# A nanobody against a Trm112 family protein

The surface this nanobody covers is made mostly of loops, with a little strand and helix alongside, and it mixes acidic side chains with small nonpolar ones. It belongs to a Trm112 family protein from Gammaproteobacteria. All structures and binding effects here are model predictions, not laboratory measurements.

Target sequence: MDRKLLEILRCPITKQPLKLLDSTHLETLNRLISEGEMCWADGTAVTEPITEALVTDNQTTIYEVEDGIPVMLEDRSLAADLIFSQ

Starting nanobody: QVQLQESGGGLVQAGGSLRLSCAASGRSLSLYVIGWFRQAPGKEREFVTAINQIGTTTNYADSVKGRFTISRDNAKNTAYLQMNSLKPEDTAVYYCAGSHSPRMSDESKYYYWGQGTQVTVSS

Here is the predicted structure of the unmutated complex.
């Protein structure tokens, strides 16, 4: 993920800056996905592991990065609460 | 943290209607599946209904189908439960709850809970 791009990216919902989700939180997210515990903001289940993700600085919202390209769509966002409540 | 607050409970005659509201603060309601649960005295809390984040999928317990309608207004950060044709057996404390899971009727997947609002249906 391009570091310069990260500096200018903003969450389309909250306008918060974004940072890379670290590997420990990404592992927690992928465990929850494997257990069927996560859905996208459009209500559909997340069925595939996520290999790279961004999180808002206020730790509310997660976006997937696919092949180095951030998917910055409101209906493809995830709530971060379970990831950071531990 | 999302905080949820129910309102609109009260006393109503059988056959009557009530509309409950669930107002969210601290986070956008659009991030959460919203469910309604109820607990009658001496009984376990039970699932009533739920609605996905964008309002396209709903789930209703059999006991309320055709009588209750869940909706949400994400612009107002509020979800609603319209209760029609109320029966004495609908008497309970009603809770609004938030989830991240597509398993909408599974109470164990709801991590954020309101304090509840009393609904009493007199015969």
């Amino acid at each position: 993920m391009d570091r310069k791009l990260l500096e200018i990216l903003r969450c389309p919902i909250t306008k918060q800056p974004l940072k890379l989700l670290d590997s420990t939180h990404l592992e927690t997210l992928n465990r929850l996905i494997s257990e069927g515990e996560m859905c996208w903001a459009d209500g559909t289940a997340v069925t595939e592991p996520i290999t790279e993700a961004l999180v808002t600085d206020n730790q509310t919202t997660i976006y997937e990065v696919e092949d180095g390209i951030p998917v910055m769509l409101e209906d493809r966002s995830l709530a971060a609460d379970l990831i950071f409540s531990q | 943290q999302v905080q949820l607050q129910e309102s609109g409970g009260g006393l109503v005659q059988a056959g009557g209607s009530l509309r409950l509201s669930c107002a969210a603060s601290g986070r956008s309601l659009s991030l959460y599946v919203i469910g309604w649960f109820r607990q009658a005295p001496g009984k376990e809390r039970e699932f009533v209904t739920a609605i996905n984040q964008i309002g396209t999928t709903t789930n209703y317990a059999d006991s309320v189908k055709g009588r209750f309608t869940i909706s949400r207004d994400n612009a107002k950060n509020t979800a609603y439960l319209q209760m029609n044709s109320l029966k004495p057996e609908d008497t309970a404390v009603y809770y609004c709850a938030g989830s991240h899971s597509p398993r909408m009727s599974d109470e164990s997947k709801y991590y954020y809970w309101g304090q509840g609002t009393q609904v009493t249906v007199s015969s």

Residues are numbered sequentially along each chain, without an antibody numbering scheme. Each step makes replacements in the parent, the best nanobody so far, within its binding loops CDR1, CDR2 and CDR3.

## CDR1 and CDR3 at the target's surface

What does Y32L do in CDR1? Computed binding goes down. The parent's Y32 lies against target D81 and hydrogen-bonds to it, whereas the variant cannot be placed reliably. Leucine has neither the ring nor the hydroxyl, which probably explains the loss.

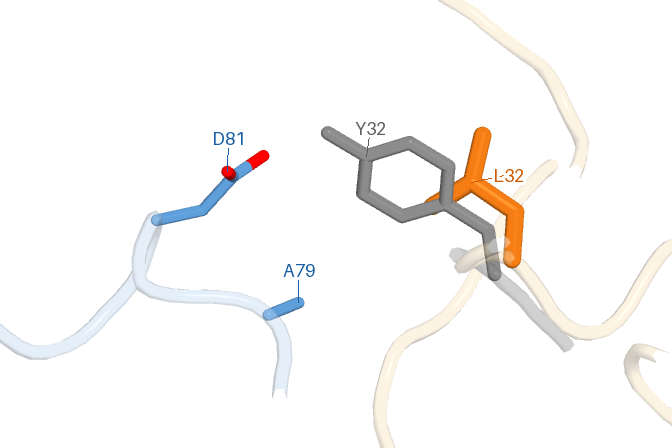
Y32L near target A79 and D81, with the old side chain gray, the new one orange and target residues blue. These views use one predicted model apiece and draw its polar contacts as dashes; the text goes by what most predictions agree on, which may be fewer bonds.

How do two aspartates fare, L31D in CDR1 and S101D in CDR3? Predicted affinity decreases, and the binding mode becomes uncertain. Binder L31 grazes target T60, T61, S77 and A79, while S101 rests against target E37. Added negative charge may suit this acidic surface poorly, though either replacement could be responsible.

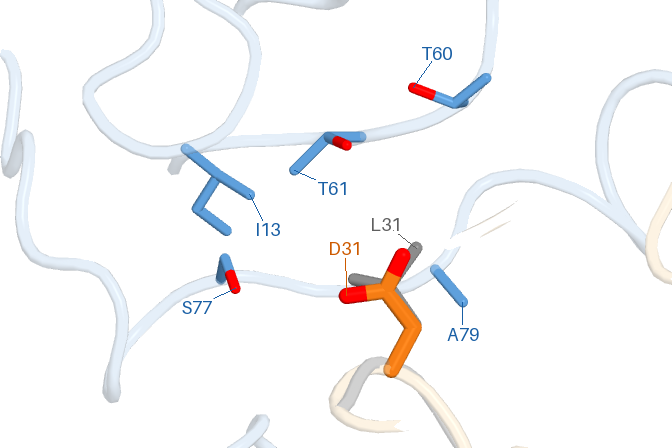
L31D, laid onto the parent's pose, near target T60, T61, S77 and A79.

Can valine stand in for a CDR3 proline, as P102V? Computed binding drops, with no dependable pose. Binder P102 sits against target C39 and A45. Valine is also nonpolar, so the ring's shape or its restraint on the backbone may matter.

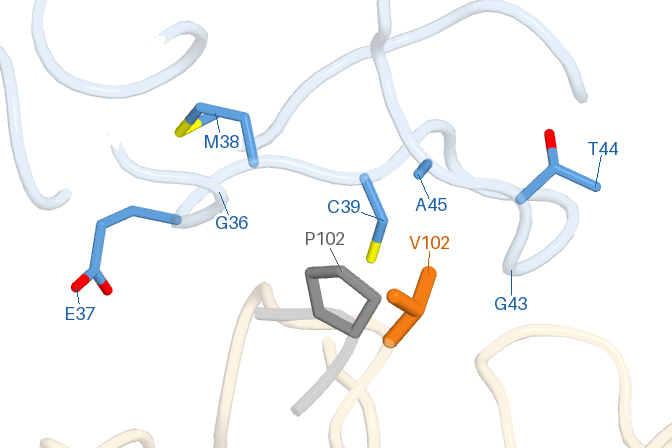
P102V beside target C39 and A45.

And P102D? Predicted affinity is about unchanged, and the parent stays. The aspartate keeps target A45 but loses C39. Binder Y111 gains a hydrogen bond to target E37, while R103 loses its salt bridge there, and N52 and H100 lose touch with target G43 and A79, respectively. These changes may roughly cancel.

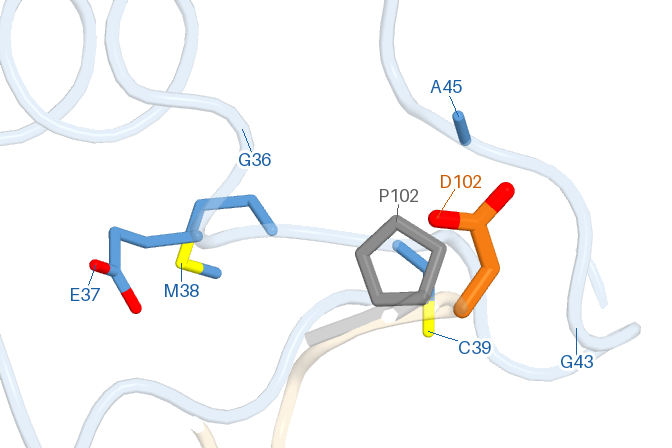
P102D among target E37, C39, G43 and A45.

What happens with S30N in CDR1 plus H100V in CDR3? Computed binding goes up, and both carry forward. Binder N30 hydrogen-bonds to target E74, which serine only brushed. V100 keeps histidine's contacts with target A79 and L82, a nonpolar pair that should suit valine, but gives up D81 and a backbone hydrogen bond with C39. The credit cannot be divided.

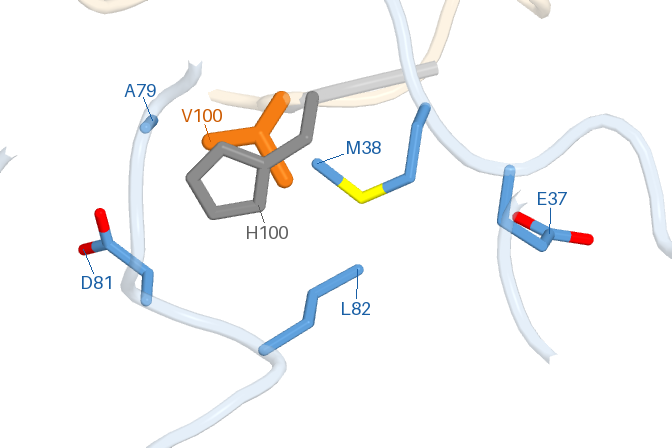
H100V near target A79, D81 and L82.

Is there room in CDR1 for L31Y and Y32W together? Predicted affinity decreases sharply. Binder L31 had contacted target A79, and Y32 had bonded to target D81, but the variant finds no reliable position. Crowding by the larger side chains is plausible.

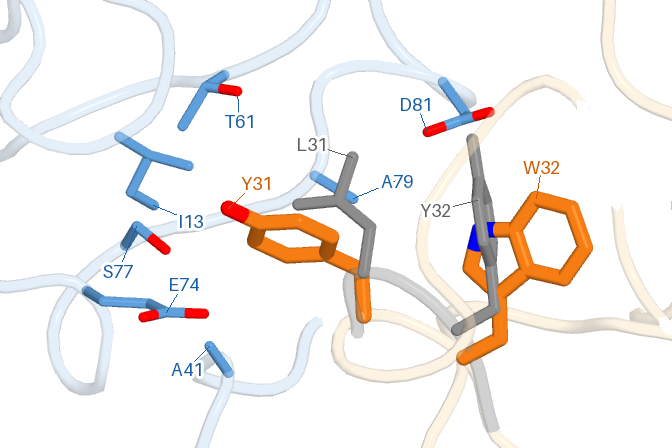
L31Y and Y32W near target S77, A79 and D81.

How does P102D behave in the current parent? Computed binding falls steeply, and no trustworthy pose replaces proline's fit against target C39 and A45. The same replacement was neutral before S30N and H100V, so its effect depends on the rest of the binder. Perhaps the loop relies more on proline once position 100 loses its backbone bond.

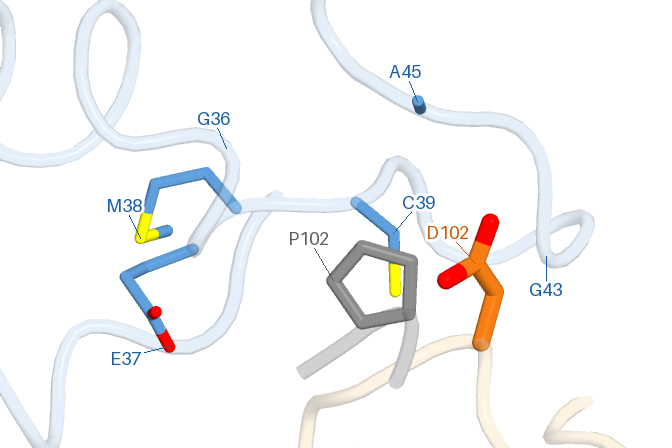
P102D beside target M38, C39 and A45.

## CDR2 and the neighbouring loops

Does T56S in CDR2 make a difference? Predicted affinity holds about level, and threonine stays. Both side chains only skim target D42, so the missing methyl group seems to contribute little.

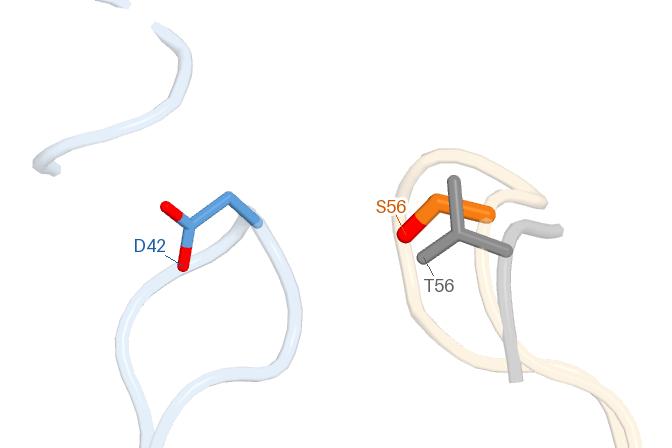
T56S next to target D42.

What about Q53D, also in CDR2? Computed binding goes down a long way. Binder Q53 lies against target A41, while the variant's placement is unresolved. Aspartate is shorter and may be repelled by nearby acids such as target D42.

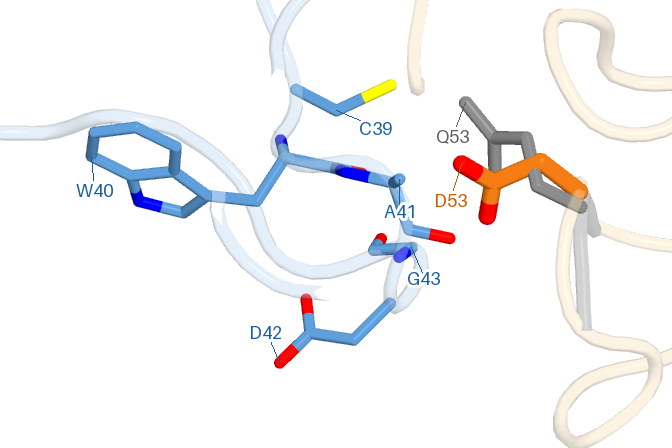
Q53D, laid onto the parent's pose, near target W40, A41 and D42.

What comes of S101N in CDR3? Predicted affinity increases, and this becomes the parent. Serine only grazed target E37 and C39, whereas asparagine rests against E37 and hydrogen-bonds to it. Its longer, neutral side chain offers an amide donor, a likely match for the carboxylate.

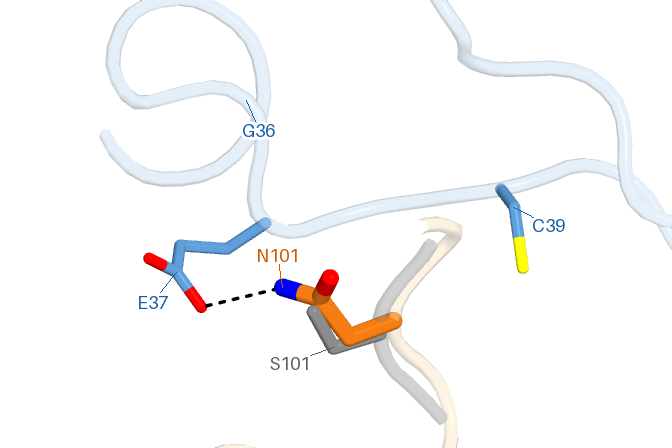
S101N near target G36, E37 and C39.

How does L31Y fare alone? Computed binding drops heavily, and the pose is uncertain. Leucine nestles against target T61 and A79, where a tyrosine ring may not fit. This replacement could therefore account for the earlier paired loss, leaving the effect of Y32W unknown.

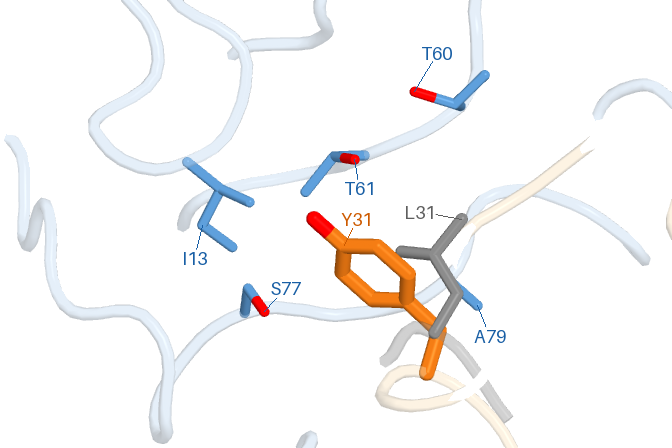
L31Y near target T60, T61, S77 and A79.

What does Q53R do in CDR2? Predicted affinity increases, and arginine is kept. Glutamine hydrogen-bonded to the backbone of target W40 and touched A41. Arginine keeps the A41 contact, makes a backbone-to-backbone bond with it, and hydrogen-bonds to both the side chain and backbone of target S77. Binder N30 also regains a bond to target E74 that had lapsed. Arginine's reach and multiple donors probably help.

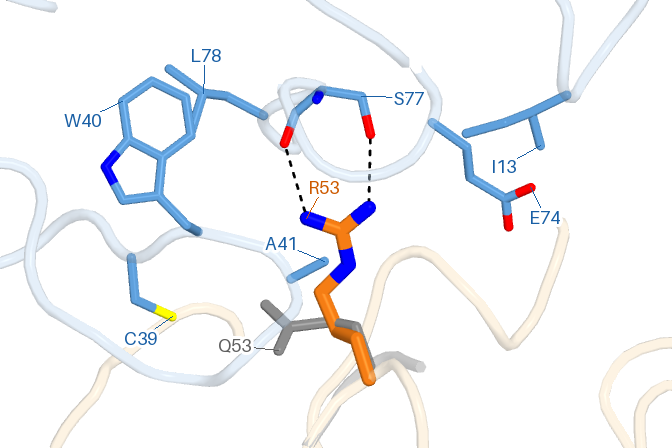
Q53R among target W40, A41, E74 and S77.

## Around the target's helix and adjoining loops

What if CDR3 takes two isoleucines, V100I and P102I? Computed binding goes down markedly. Yet position 100 still meets target A79 and L82, and position 102 still meets target C39 and A45. The contacts do not explain this loss, and neither replacement can be singled out.

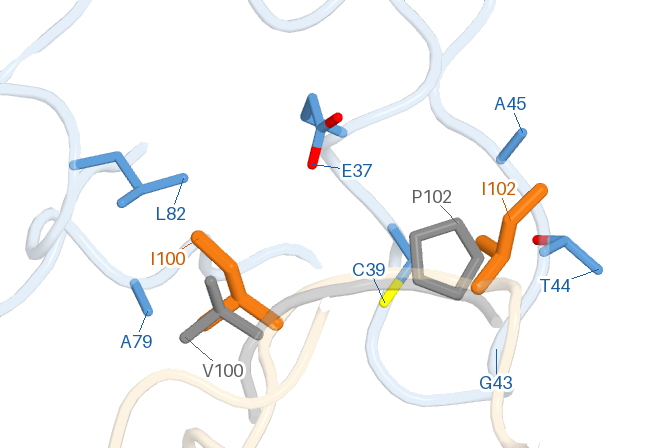
V100I and P102I near target C39, A45, A79 and L82.

Can asparagine serve in CDR1, as Y32N? Predicted affinity decreases greatly, with no settled binding mode. Asparagine can donate hydrogen bonds, but it may be too short to reproduce tyrosine's bond and broad contact with target D81. Taken with Y32L, this suggests that neither a nonpolar side chain nor a donor alone is enough.

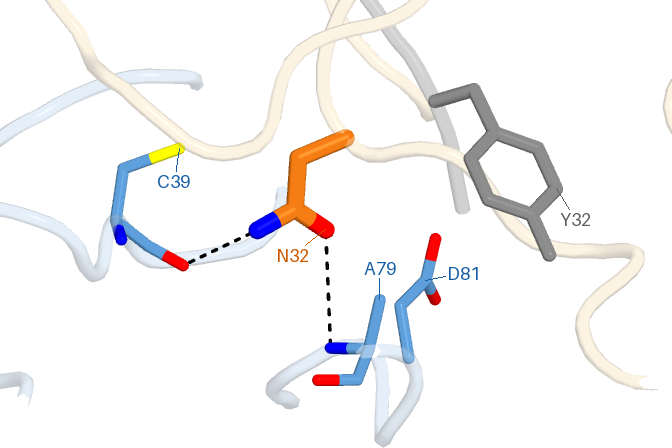
Y32N near target C39, A79 and D81.

What follows from N30S in CDR1 together with Y112I in CDR3? Computed binding goes up substantially, and both are retained. The restored serine keeps the hydrogen bond to target E74 but loses asparagine's contact with target I13. Isoleucine gives up tyrosine's bond to target D81 and hardly reaches that residue.

Elsewhere, binder Y32 gains contact with target A79, while V100 trades A79 for target M38 and recovers the backbone bond with target C39. The gain may come from the loops settling differently, but it cannot be assigned to either replacement.

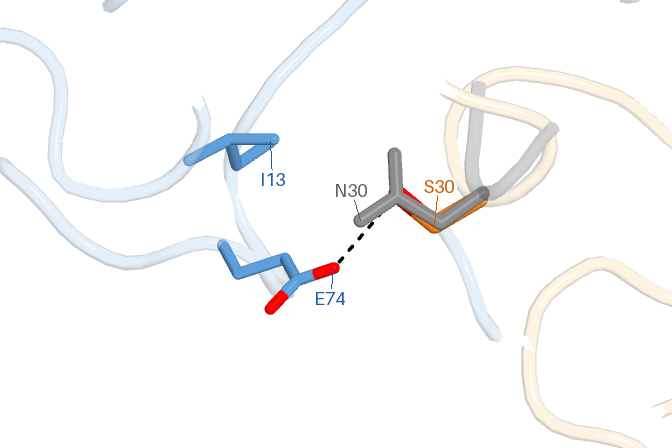
N30S beside target I13 and E74.

What happens with L31F in CDR1 and R53G in CDR2? Predicted affinity falls sharply, and the model cannot place the variant with confidence. Phenylalanine adds bulk where leucine met target A79. Glycine removes the side chain from a residue that bonded to target A41, E74 and S77. Either could be costly.

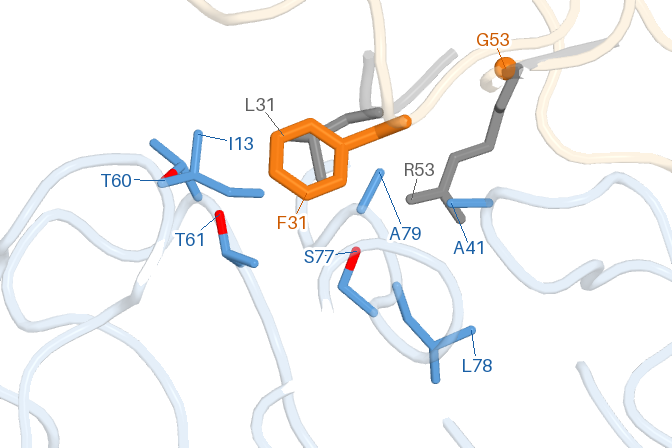
L31F and R53G near target A41, T61, S77 and A79.

What if V100H and I112Y restore two starting residues in CDR3? Computed binding goes down, so the parent stands. Histidine keeps the backbone bond with target C39 and the L82 contact, but exchanges M38 for A79 and D81. Tyrosine leans on target D81 without a hydrogen bond. Binder Y32, N101 and P102 lose their close contacts with target A79, E37 and M38, respectively, suggesting that the valine and isoleucine pair seats the loops better.

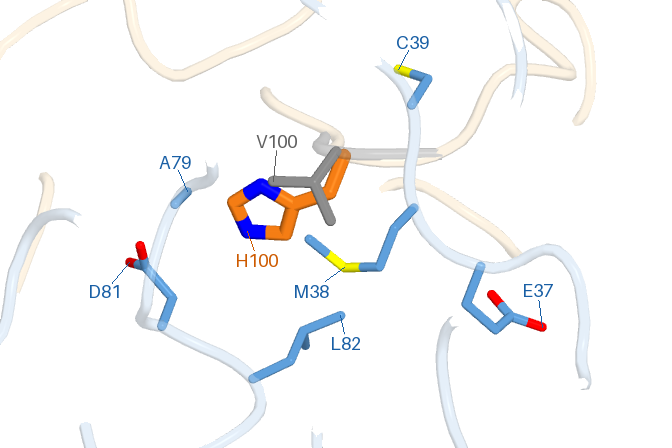
V100H near target M38, C39, A79, D81 and L82.

## What the target wants

The best design carries Q53R, H100V, S101N and Y112I. Its predicted affinity is far higher than that of the start, and its interface is modelled with confidence.

Final nanobody: QVQLQESGGGLVQAGGSLRLSCAASGRSLSLYVIGWFRQAPGKEREFVTAINRIGTTTNYADSVKGRFTISRDNAKNTAYLQMNSLKPEDTAVYYCAGSVNPRMSDESKYYIWGQGTQVTVSS

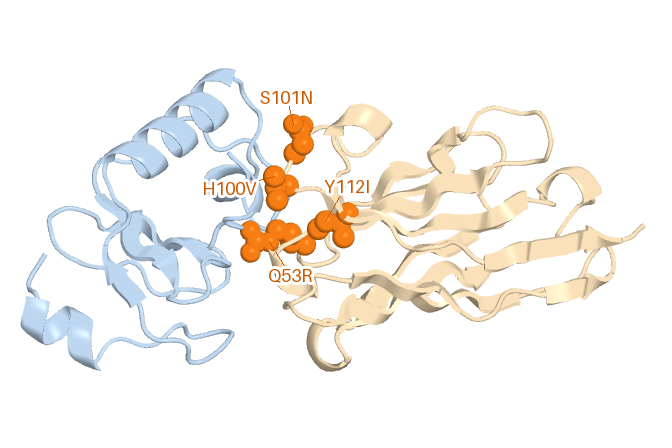
The final complex, with the target pale blue, the binder pale orange and side chains that differ from the start as orange spheres.

The predictions favor hydrogen-bond donors and positive charges facing the target's polar residues. Binder Y32 bonds to target D81, R53 to S77 and the backbone of A41 and E74, N101 to E37, and S30 to E74. Binder R27 and K109 add salt bridges to target D81 and E37, though neither position was varied.

At the nonpolar contacts, they favor modest size and the existing shapes: binder L31 against target A79, V100 against M38 and L82, and P102 against M38, C39 and A45. Isoleucine at binder position 112 is favored alongside V100, although its effect was never isolated, and position 56 accepts serine or threonine.

The predictions argue against an aromatic ring at binder position 31, giving up Y32, or replacing P102. They also discourage added aspartates, which never raise computed binding and lower it sharply at position 53.